The target was the zinc-binding domain of primase-helicase.

Target sequence: MKPMMGSNGLLECHKCGSLDVYACVKGSAWIIECNDCGKKGGEYLRLCTAVRSWNTRGGQLYTVEDYKHDALERKHGL

Starting antibody Fv, with heavy (HC) and light (LC) chains each numbered sequentially: VH: QVQLQESGPGLVKPSQTLSLTCSFSGFSLSALGIAVGWIRQPSGKGLEWLAMIGEGDFEQYNPSLKSRLTISKDTSKNQVSLKITSVTAADTAVYFCARVYNDYFDYWGQGTLVTVSS VL: DIQMTQSTSSLSASVGDRVTITCRASQRIDGLLAWYQQKPGKAVKLLIYYADKLQSGVPSRFSGSGSGTDYTLTISSLQQEDFATYFCQQYFDNLPTFGQGTKLEIK

Here is the predicted structure of the unmutated complex.
Amino acid sequence: MKPMMGSNGLLECHKCGSLDVYACVKGSAWIIECNDCGKKGGEYLRLCTAVRSWNTRGGQLYTVEDYKHDALERKHGL
Amino acid sequence: QVQLQESGPGLVKPSQTLSLTCSFSGFSLSALGIAVGWIRQPSGKGLEWLAMIGEGDFEQYNPSLKSRLTISKDTSKNQVSLKITSVTAADTAVYFCARVYNDYFDYWGQGTLVTVSS
Amino acid sequence: DIQMTQSTSSLSASVGDRVTITCRASQRIDGLLAWYQQKPGKAVKLLIYYADKLQSGVPSRFSGSGSGTDYTLTISSLQQEDFATYFCQQYFDNLPTFGQGTKLEIK
């Protein structure tokens, strides 16, 4: 089952499925955090690494490009 | 100006714990994307990243060595320390500390040689 | 692990030569690559970050290029002080890995 991705490029929360997920800074590091249930991703020095880690499920990385194609298919009635 | 200096025992016996200290100046660990890391180089060999530590709870370890490594900091002294347990001859190397910025190492110390020998 | 390969371990050149050193990653790293200069008994020096950005205080004769898996460091006119070992490092993931180095020697 393909997870949903929010308009900010972050996948739905692993724990609760919420799209209310965002990046925040803690000291030296970036963390992705779910606003609804408080689930947190790992800590990384670079935002792009934090996003890639959060958007990886079962060893598969989901990117914004993966969802651009899906949006075009829905727009054209597939 | 950013400076880092390693301090270590020079000689350690097998099975003992190796302790290293990095004293740094000219920057703070409180800045986003900043950490202090340890890298080692055995004689005539390549570089191996060991660990890094930043502000708050940020710590990262090389997974192949994680069970033997402990990194710690004393921000009041601008010091970072690394411990390596149960050393063997394979741990003989020059040890560098370096400032980490966004996962690359923009300033390095001169290195300190640690020899593990009976 | 992302493996970094510098296929040439040693390279001989003369002052004034144009020198190119190569580095290959085992997967795409999207330009997240740094180059370092190492001389015996001295602190390692960062030369290039983001594959092609020159670190402050590094002479303009140094440049970097590449994309995907293949990267190069170029010295446009070799100087006496440039004889050293050069190594690359990827930071695409959070497990930094280094090439084994290329030693640049006087011909």
């Amino acid at each position: 089952m393909k997870p949903m991705m929010g308009s900010n490029g972050l996948l739905e929360c692993h724990k609760c499925g919420s799209l209310d997920v965002y990046a925040c800074v803690k000291g030296s590091a970036w963390i992705i955090e779910c606003n609804d249930c408080g689930k947190k991703g790992g800590e990384y020095l670079r935002l792009c690494t934090a996003v890639r880690s959060w958007n990886t499920r079962g060893g598969q990385l989901y990117t914004v490009e993966d969802y651009k194609h899906d949006a075009l298919e829905r727009k054209h009635g597939l | 100006q950013v400076q880092l200096q390693e301090s270590g025992p020079g000689l350690v016996k097998p099975s003992q714990t190796l302790s290293l200290t990095c004293s740094f100046s000219g920057f703070s660990l409180s800045a986003l994307g900043i950490a202090v890391g340890w890298i080692r180089q055995p004689s005539g060999k390549g570089l191996e990243w060991l660990a890094m530590i930043g502000e708050g709870d940020f710590e990262q370890y090389n997974p192949s060595l994680k069970s033997r490594l402990t990194i710690s900091k004393d921000t009041s002294k601008n010091q970072v320390s690394l411990k390596i347990t149960s050393v063997t001859a394979a741990d003989t190397a020059v040890y560098f500390c370096a400032r980490v910025y966004n996962d690359y190492f923009d300033y390095w110390g001169q290195g300190t040689l640690v020899t593990v020998s009976s | 692990d992302i493996q970094m390969t510098q296929s040439t371990s040693s390279l001989s050149a003369s002052v004034g030569d144009r020198v190119t050193i190569t580095c290959r990653a085992s997967q795409r790293i999207d330009g997240l690559l740094a180059w370092y200069q190492q001389k015996p008994g001295k602190a390692v020096k960062l030369l290039i970050y983001y594959a092609d950005k020159l670190q402050s205080g590094v002479p303009s004769r140094f440049s970097g290029s590449g994309s995907g898996t293949d990267y190069t460091l170029t010295i446009s006119s070799l100087q006496q002080e440039d004889f050293a070992t050069y190594f690359c490092q990827q930071y695409f993931d959070n497990l930094p890995t280094f090439g084994q180095g290329t030693k640049l020697e006087i011909k």

Every structure and every effect on binding reported here came from computation rather than experiment.

## Variant 1: HC 31, 32 and 58

Bearing HC Ala31Thr + Leu32Ile + Phe58Tyr, the binder was predicted to bind far less strongly than its parent, the starting design. In the parent, HC Leu32 lay against target Val25, Ala29 and Trp30, HC Phe58 covered target Glu43, Tyr44 and Leu45, and HC Ala31 grazed target Ser28. The variant could not be placed reliably on the target, so no new contacts were available to explain the loss.

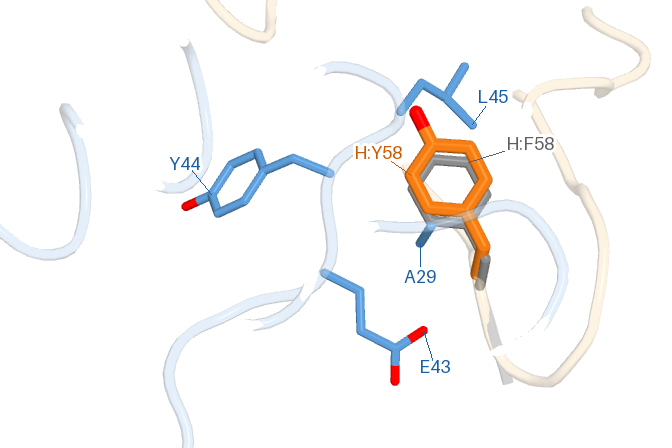
HC Phe58Tyr laid onto the parent's pose near target Ala29, Glu43, Tyr44 and Leu45, with the old side chain gray, the new one orange and target residues blue. These views use one predicted model apiece and draw its polar contacts as dashes; a bond that most other predictions lack is treated as absent in the text.

## Variant 2: HC 34, 55 and 102

Upon HC Ile34Met + Glu55Gly + Asn102Asp, the complex was predicted to form more readily, and this variant became the parent. HC Gly55 gave up the glutamate's packing against target Gly27 but added a backbone-to-backbone hydrogen bond with target Ser28. Removing the side chain may have let the two loops fit more comfortably, though this variant alone could not assign the credit. HC positions 34 and 102 kept their contacts with target Ser28 and Arg46, respectively.

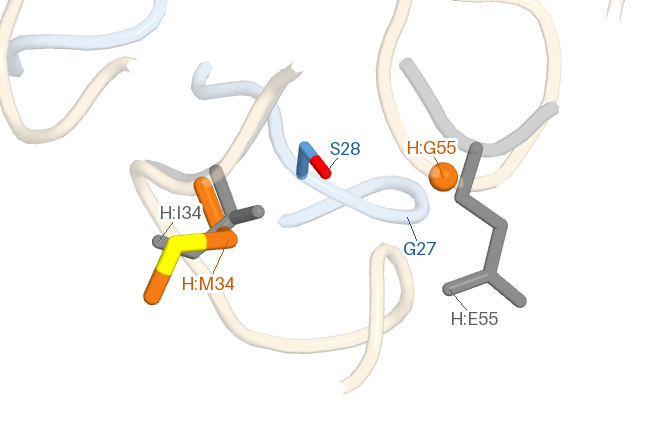
HC Glu55Gly and Ile34Met beside target Gly27 and Ser28.

## Variant 3: HC 58 and LC 32

HC Phe58Tyr + LC Leu32Tyr was expected to improve binding, and both replacements were carried forward. LC Leu32 had only brushed target Arg46, whereas the tyrosine packed against Cys48 in a target helix, plausibly extending the interface with its longer reach. HC Tyr58 covered the same target residues as phenylalanine had, and HC Gln60 lost its hydrogen bond to the backbone of target Glu43.

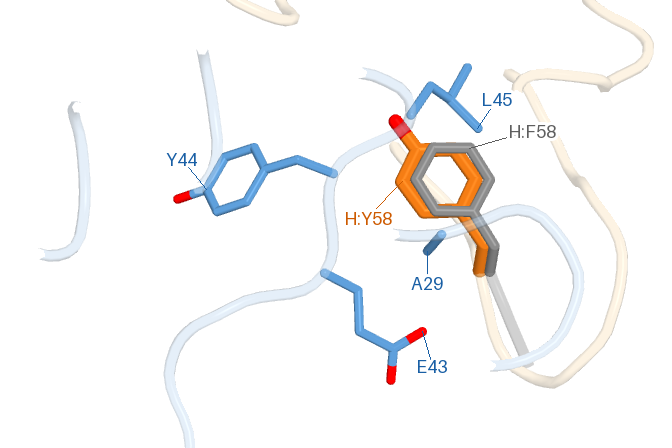
HC Phe58Tyr with target Ala29, Glu43, Tyr44 and Leu45.

## Variant 4: LC 94

With LC Asn94His, the binder's predicted binding strength was about unchanged, and the parent was kept. Histidine rested against target Tyr44 as asparagine had, suggesting that either polar side chain suited this CDR-L3 site. HC Gln60 regained its bond to target Glu43 without evident benefit.

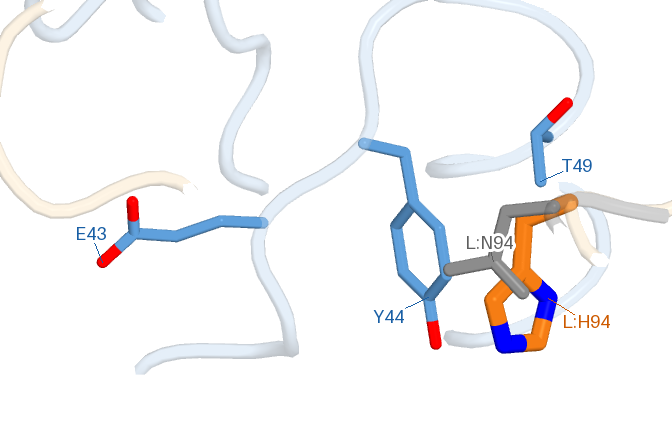
LC Asn94His near target Glu43, Tyr44 and Thr49.

## Variant 5: HC 34

After the reversion HC Met34Ile, the modelled complex formed about as readily, so methionine stayed. Both residues hydrogen-bonded to target Ser28 through their backbone, which probably explained why the choice between these hydrophobic side chains mattered little.

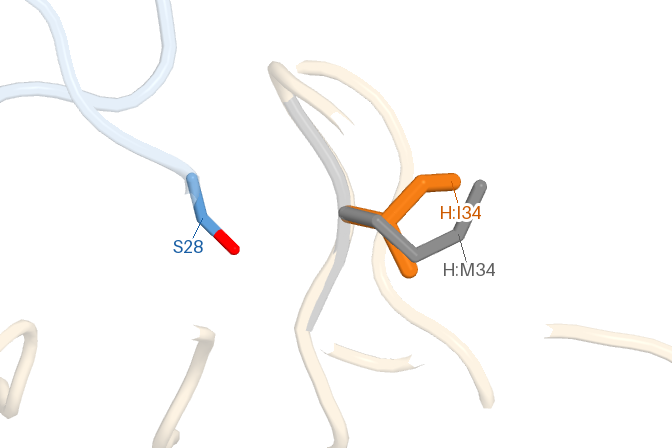
HC Met34Ile next to target Ser28.

## Variant 6: HC 34 and 58

HC Met34Ile + Tyr58Phe was expected to leave binding much as it was, and the parent stood. HC Ile34 kept the backbone bond to target Ser28, and HC Phe58 still covered target Ala29, Glu43, Tyr44 and Leu45. The tyrosine hydroxyl therefore seemed dispensable, pointing to LC Leu32Tyr as the likely source of the gain in variant 3.

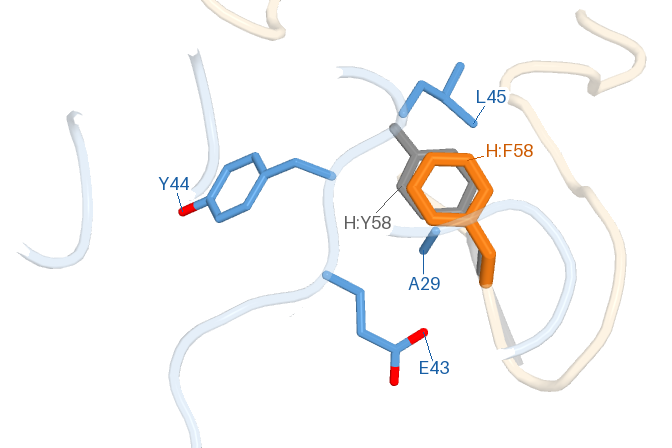
HC Tyr58Phe among target Ala29, Glu43, Tyr44 and Leu45.

## Variant 7: LC 94

Carrying LC Asn94Leu, the binder was predicted to bind far less strongly than the parent. Leucine kept the contact with target Tyr44 and also reached target Thr49, but neighbouring LC Asp93 lost its backbone hydrogen bond to target Arg46. Since histidine had been tolerated, the branched, nonpolar side chain may have unsettled the loop in a way that extra packing could not repay.

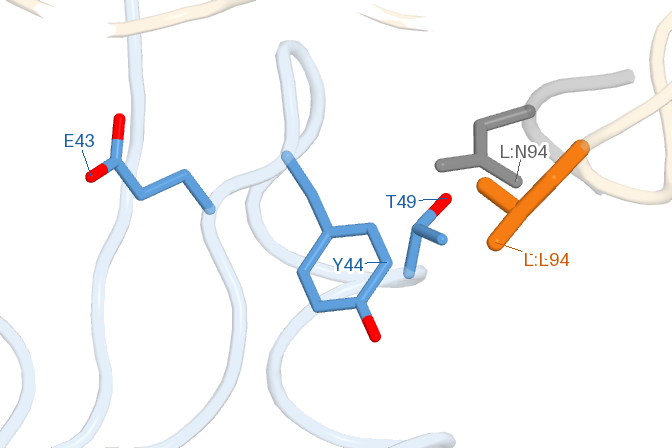
LC Asn94Leu near target Glu43, Tyr44 and Thr49.

## Variant 8: HC 58 and LC 93

Upon HC Tyr58Trp + LC Asp93Glu, the complex was computed to form far less readily. The bulkier tryptophan gained a hydrogen bond to the backbone of target Glu43 but lost the packing against target Tyr44. LC Glu93 only skimmed target Arg46, without the backbone bond that aspartate had made. Either replacement could have been responsible, and neither was kept.

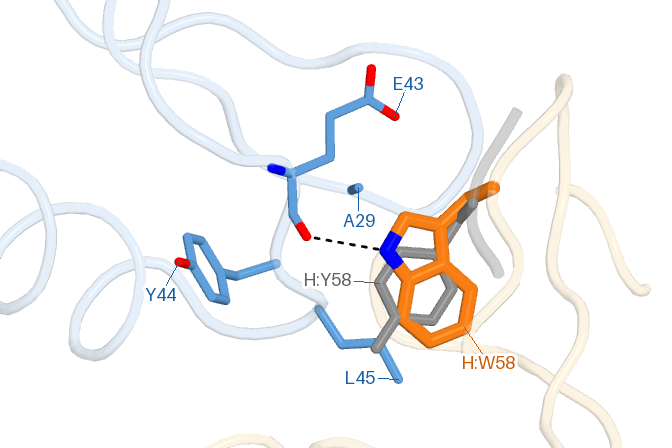
HC Tyr58Trp with target Ala29, Glu43, Tyr44 and Leu45.

## Variant 9: HC 55 and LC 93

HC Gly55Ala + LC Asp93Glu was expected to weaken binding greatly. HC Ala55 added packing against target Gly27 and Ser28 and another backbone bond to the serine, while HC Leu29 lost its own bond there. LC Glu93 again lacked the bond to target Arg46. Its presence in two poor variants made it a suspect, although it was not tested alone.

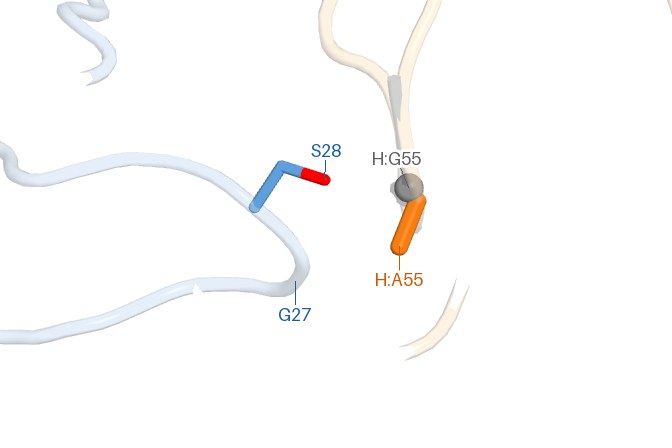
HC Gly55Ala beside target Gly27 and Ser28.

## Variant 10: HC 32, 33 and 34

Bearing HC Leu32Ser + Gly33Ser + Met34Thr, the binder was predicted to bind less strongly. Small, polar HC Ser32 gave up leucine's contacts with target Val25, Ala29 and Trp30. HC Ser33 added a hydrogen bond to the backbone of target Leu45, and HC Thr34 kept its bond to target Ser28, but HC Leu29 and Ala31 lost theirs. Uncovering the target's hydrophobic patch was a plausible cause.

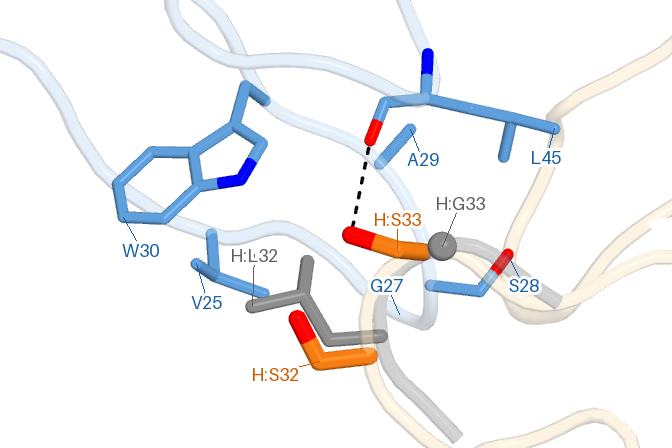
HC Leu32Ser and Gly33Ser with target Val25, Gly27, Ser28, Ala29, Trp30 and Leu45.

## Variant 11: LC 92

With LC Phe92Asp, the modelled complex formed less readily. Phenylalanine had lain against target Arg52 and bonded to it through the backbone. Aspartate traded both contacts for a salt bridge, and elsewhere HC Leu29 and Ala31 lost their bonds to target Ser28. The ring apparently served this arginine better than an opposite charge did, perhaps because a carboxylate is costly to strip of water.

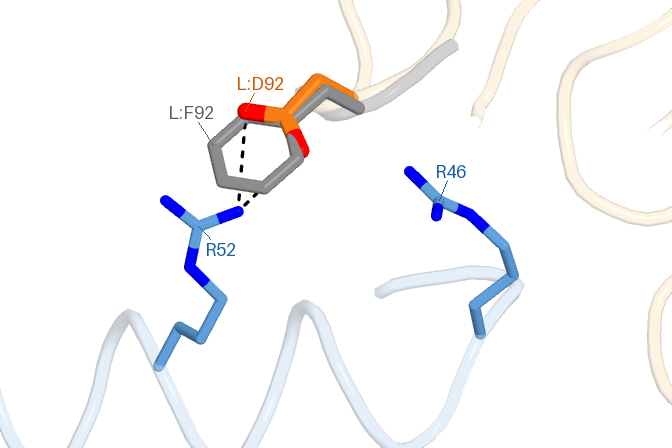
LC Phe92Asp near target Arg46 and Arg52.

## Variant 12: HC 102

The reversion HC Asp102Asn was expected to improve binding, and it gave the new parent. Both CDR-H3 residues packed against target Arg46 and bonded to it through the backbone, while HC Leu29 and Ala31 lost their bonds to target Ser28, so the contacts did not explain the gain. Together with variant 5, this left HC Glu55Gly as the likely source of the improvement in variant 2.

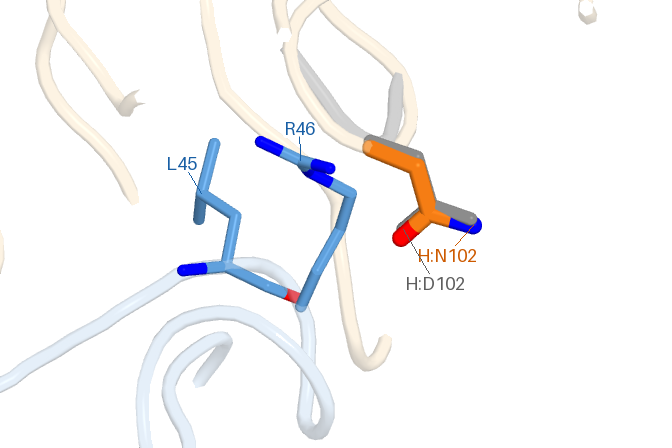
HC Asp102Asn beside target Leu45 and Arg46.

## Variant 13: HC 102 and LC 91

Carrying HC Asn102Tyr + LC Tyr91Glu, the binder was predicted to bind far less strongly than the new parent. HC Tyr102 touched target Leu45 and Arg46 but lost the backbone bond to the arginine. LC Glu91 kept its own backbone bond to that arginine but lacked the ring's packing, and the LC Asp93 bond disappeared too. The pair seemed to loosen the enclosure around target Arg46, despite the added negative charge.

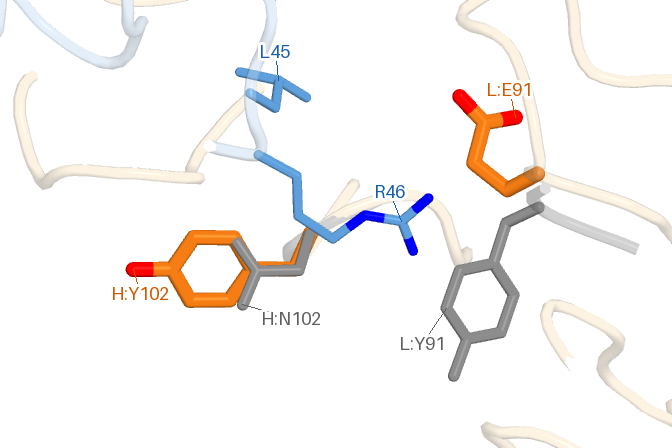
HC Asn102Tyr and LC Tyr91Glu with target Leu45 and Arg46.

## Variant 14: HC 55

Upon HC Gly55Asn, the complex was computed to form less readily. Like alanine, asparagine added packing against target Gly27 and Ser28 and a further backbone bond, so lost contacts were not the explanation. Taken with the glutamate and alanine variants, this suggested that a side chain here crowded the target loop or strained CDR-H2.

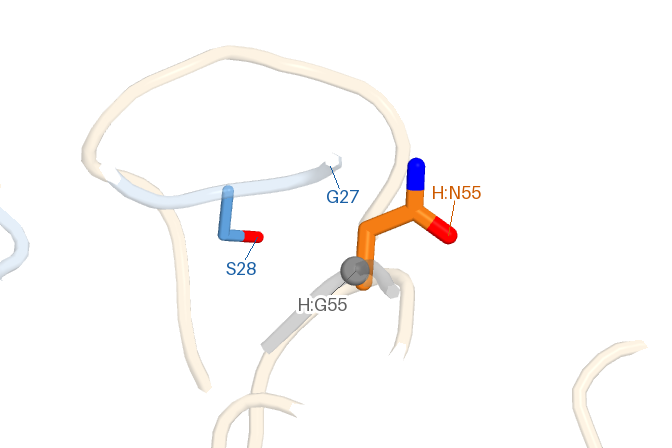
HC Gly55Asn beside target Gly27 and Ser28.

## Variant 15: HC 103 and LC 32

HC Asp103Glu + LC Tyr32Phe was expected to weaken binding sharply. HC Glu103 kept the salt bridge to target Arg46 and gained a hydrogen bond to target Thr49, but no longer packed against the arginine. LC Phe32 touched both target Cys48 and Arg46, while LC Asp93 lost its backbone bond. The longer acid, the missing hydroxyl or both may have disturbed the fit around the arginine.

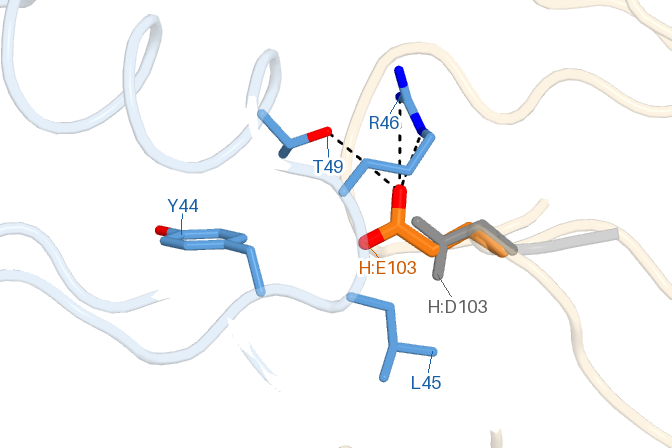
HC Asp103Glu among target Tyr44, Leu45, Arg46 and Thr49.

## Variant 16: HC 31 and 35

Bearing HC Ala31Tyr + Ala35Asp, the binder was predicted to bind far less strongly. In the parent, HC Ala31 and Ala35 made only glancing contact with target Ser28 and Leu45, respectively. Modelling gave no trustworthy arrangement for the variant, so crowding by the ring and burial of a charge beside the leucine remained conjectures.

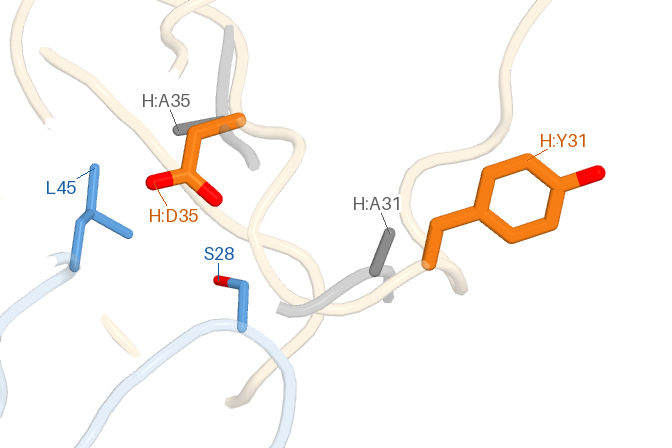
HC Ala31Tyr and Ala35Asp laid onto the parent's pose near target Ser28 and Leu45.

## Variant 17: HC 58

After HC Tyr58Val, the modelled complex formed far less readily. Valine still touched target Glu43 and Leu45 but fell short of target Ala29 and Tyr44. HC Met34 also lost its bond to target Ser28, and LC Tyr91 its packing against target Arg46. Since phenylalanine had substituted well in variant 6, the site appeared to need a ring that spanned both target segments.

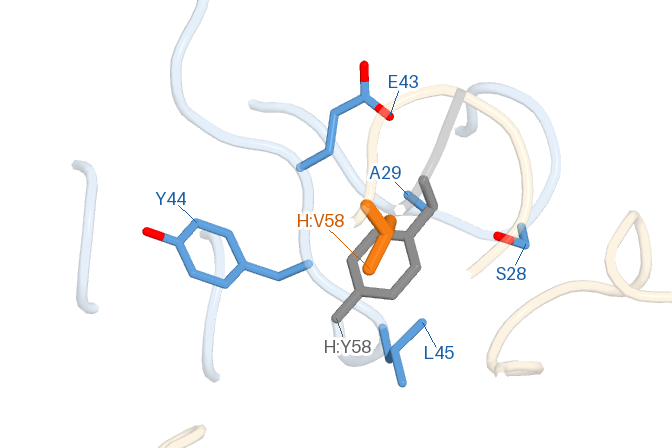
HC Tyr58Val with target Ser28, Ala29, Glu43, Tyr44 and Leu45.

## Variant 18: HC 57, LC 91 and LC 92

HC Asp57Lys + LC Tyr91Gln + LC Phe92Glu was expected to weaken binding greatly. Reversing the charge at HC position 57 removed the salt bridge with target Lys26. LC Gln91 lost the ring's packing against target Arg46, and LC Glu92 exchanged packing against target Arg52 for a salt bridge. HC Asn102 and LC Asp93 also lost their bonds to target Arg46. No single replacement could be blamed.

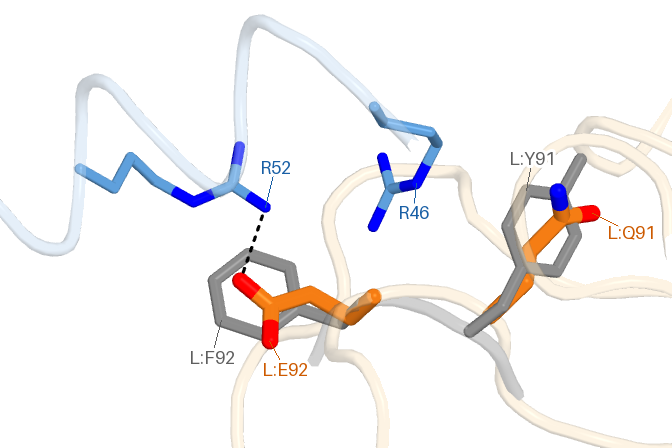
LC Phe92Glu and Tyr91Gln near target Arg46 and Arg52.

## Final design

Variant 12 was the best overall and was predicted to bind far more strongly than the start. It carried HC Ile34Met + HC Glu55Gly + HC Phe58Tyr + LC Leu32Tyr, and its interface was modelled with confidence.

Final sequence: VH: QVQLQESGPGLVKPSQTLSLTCSFSGFSLSALGMAVGWIRQPSGKGLEWLAMIGGGDYEQYNPSLKSRLTISKDTSKNQVSLKITSVTAADTAVYFCARVYNDYFDYWGQGTLVTVSS VL: DIQMTQSTSSLSASVGDRVTITCRASQRIDGYLAWYQQKPGKAVKLLIYYADKLQSGVPSRFSGSGSGTDYTLTISSLQQEDFATYFCQQYFDNLPTFGQGTKLEIK

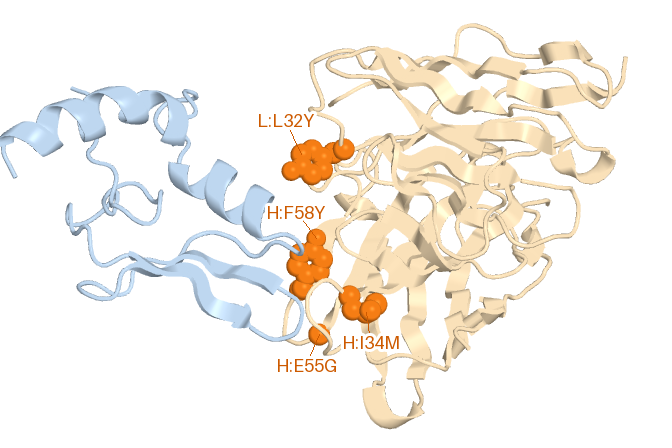
The whole final complex, with the target pale blue, the binder pale orange and side chains that differ from the start as orange spheres.

## What the predictions favored

The predictions favored a close enclosure of target Arg46: a salt bridge from HC Asp103, packing from neutral HC Asn102 and aromatic LC Tyr91, and backbone hydrogen bonds from HC Asn102 and LC Tyr91, Phe92 and Asp93. Every variant that lost the LC Asp93 bond fared far worse. Nearby, they favored LC Phe92 against target Arg52, LC Tyr32 against target Cys48, and asparagine or histidine at LC position 94 against target Tyr44.

Target Ser28 was held by the binder's backbone, with glycine preferred at HC position 55 and either methionine or isoleucine accepted at HC position 34. HC position 58 did best with phenylalanine or tyrosine. Hydrophobic HC Leu32 against target Val25 and Trp30, and acidic HC Asp57 opposite target Lys26, also looked worth keeping, though both were replaced only in combination.

The clearest things to avoid were asparagine at HC position 55, valine at HC position 58, leucine at LC position 94, and trading an aromatic ring in CDR-L3 for an acid merely because a target arginine lay nearby.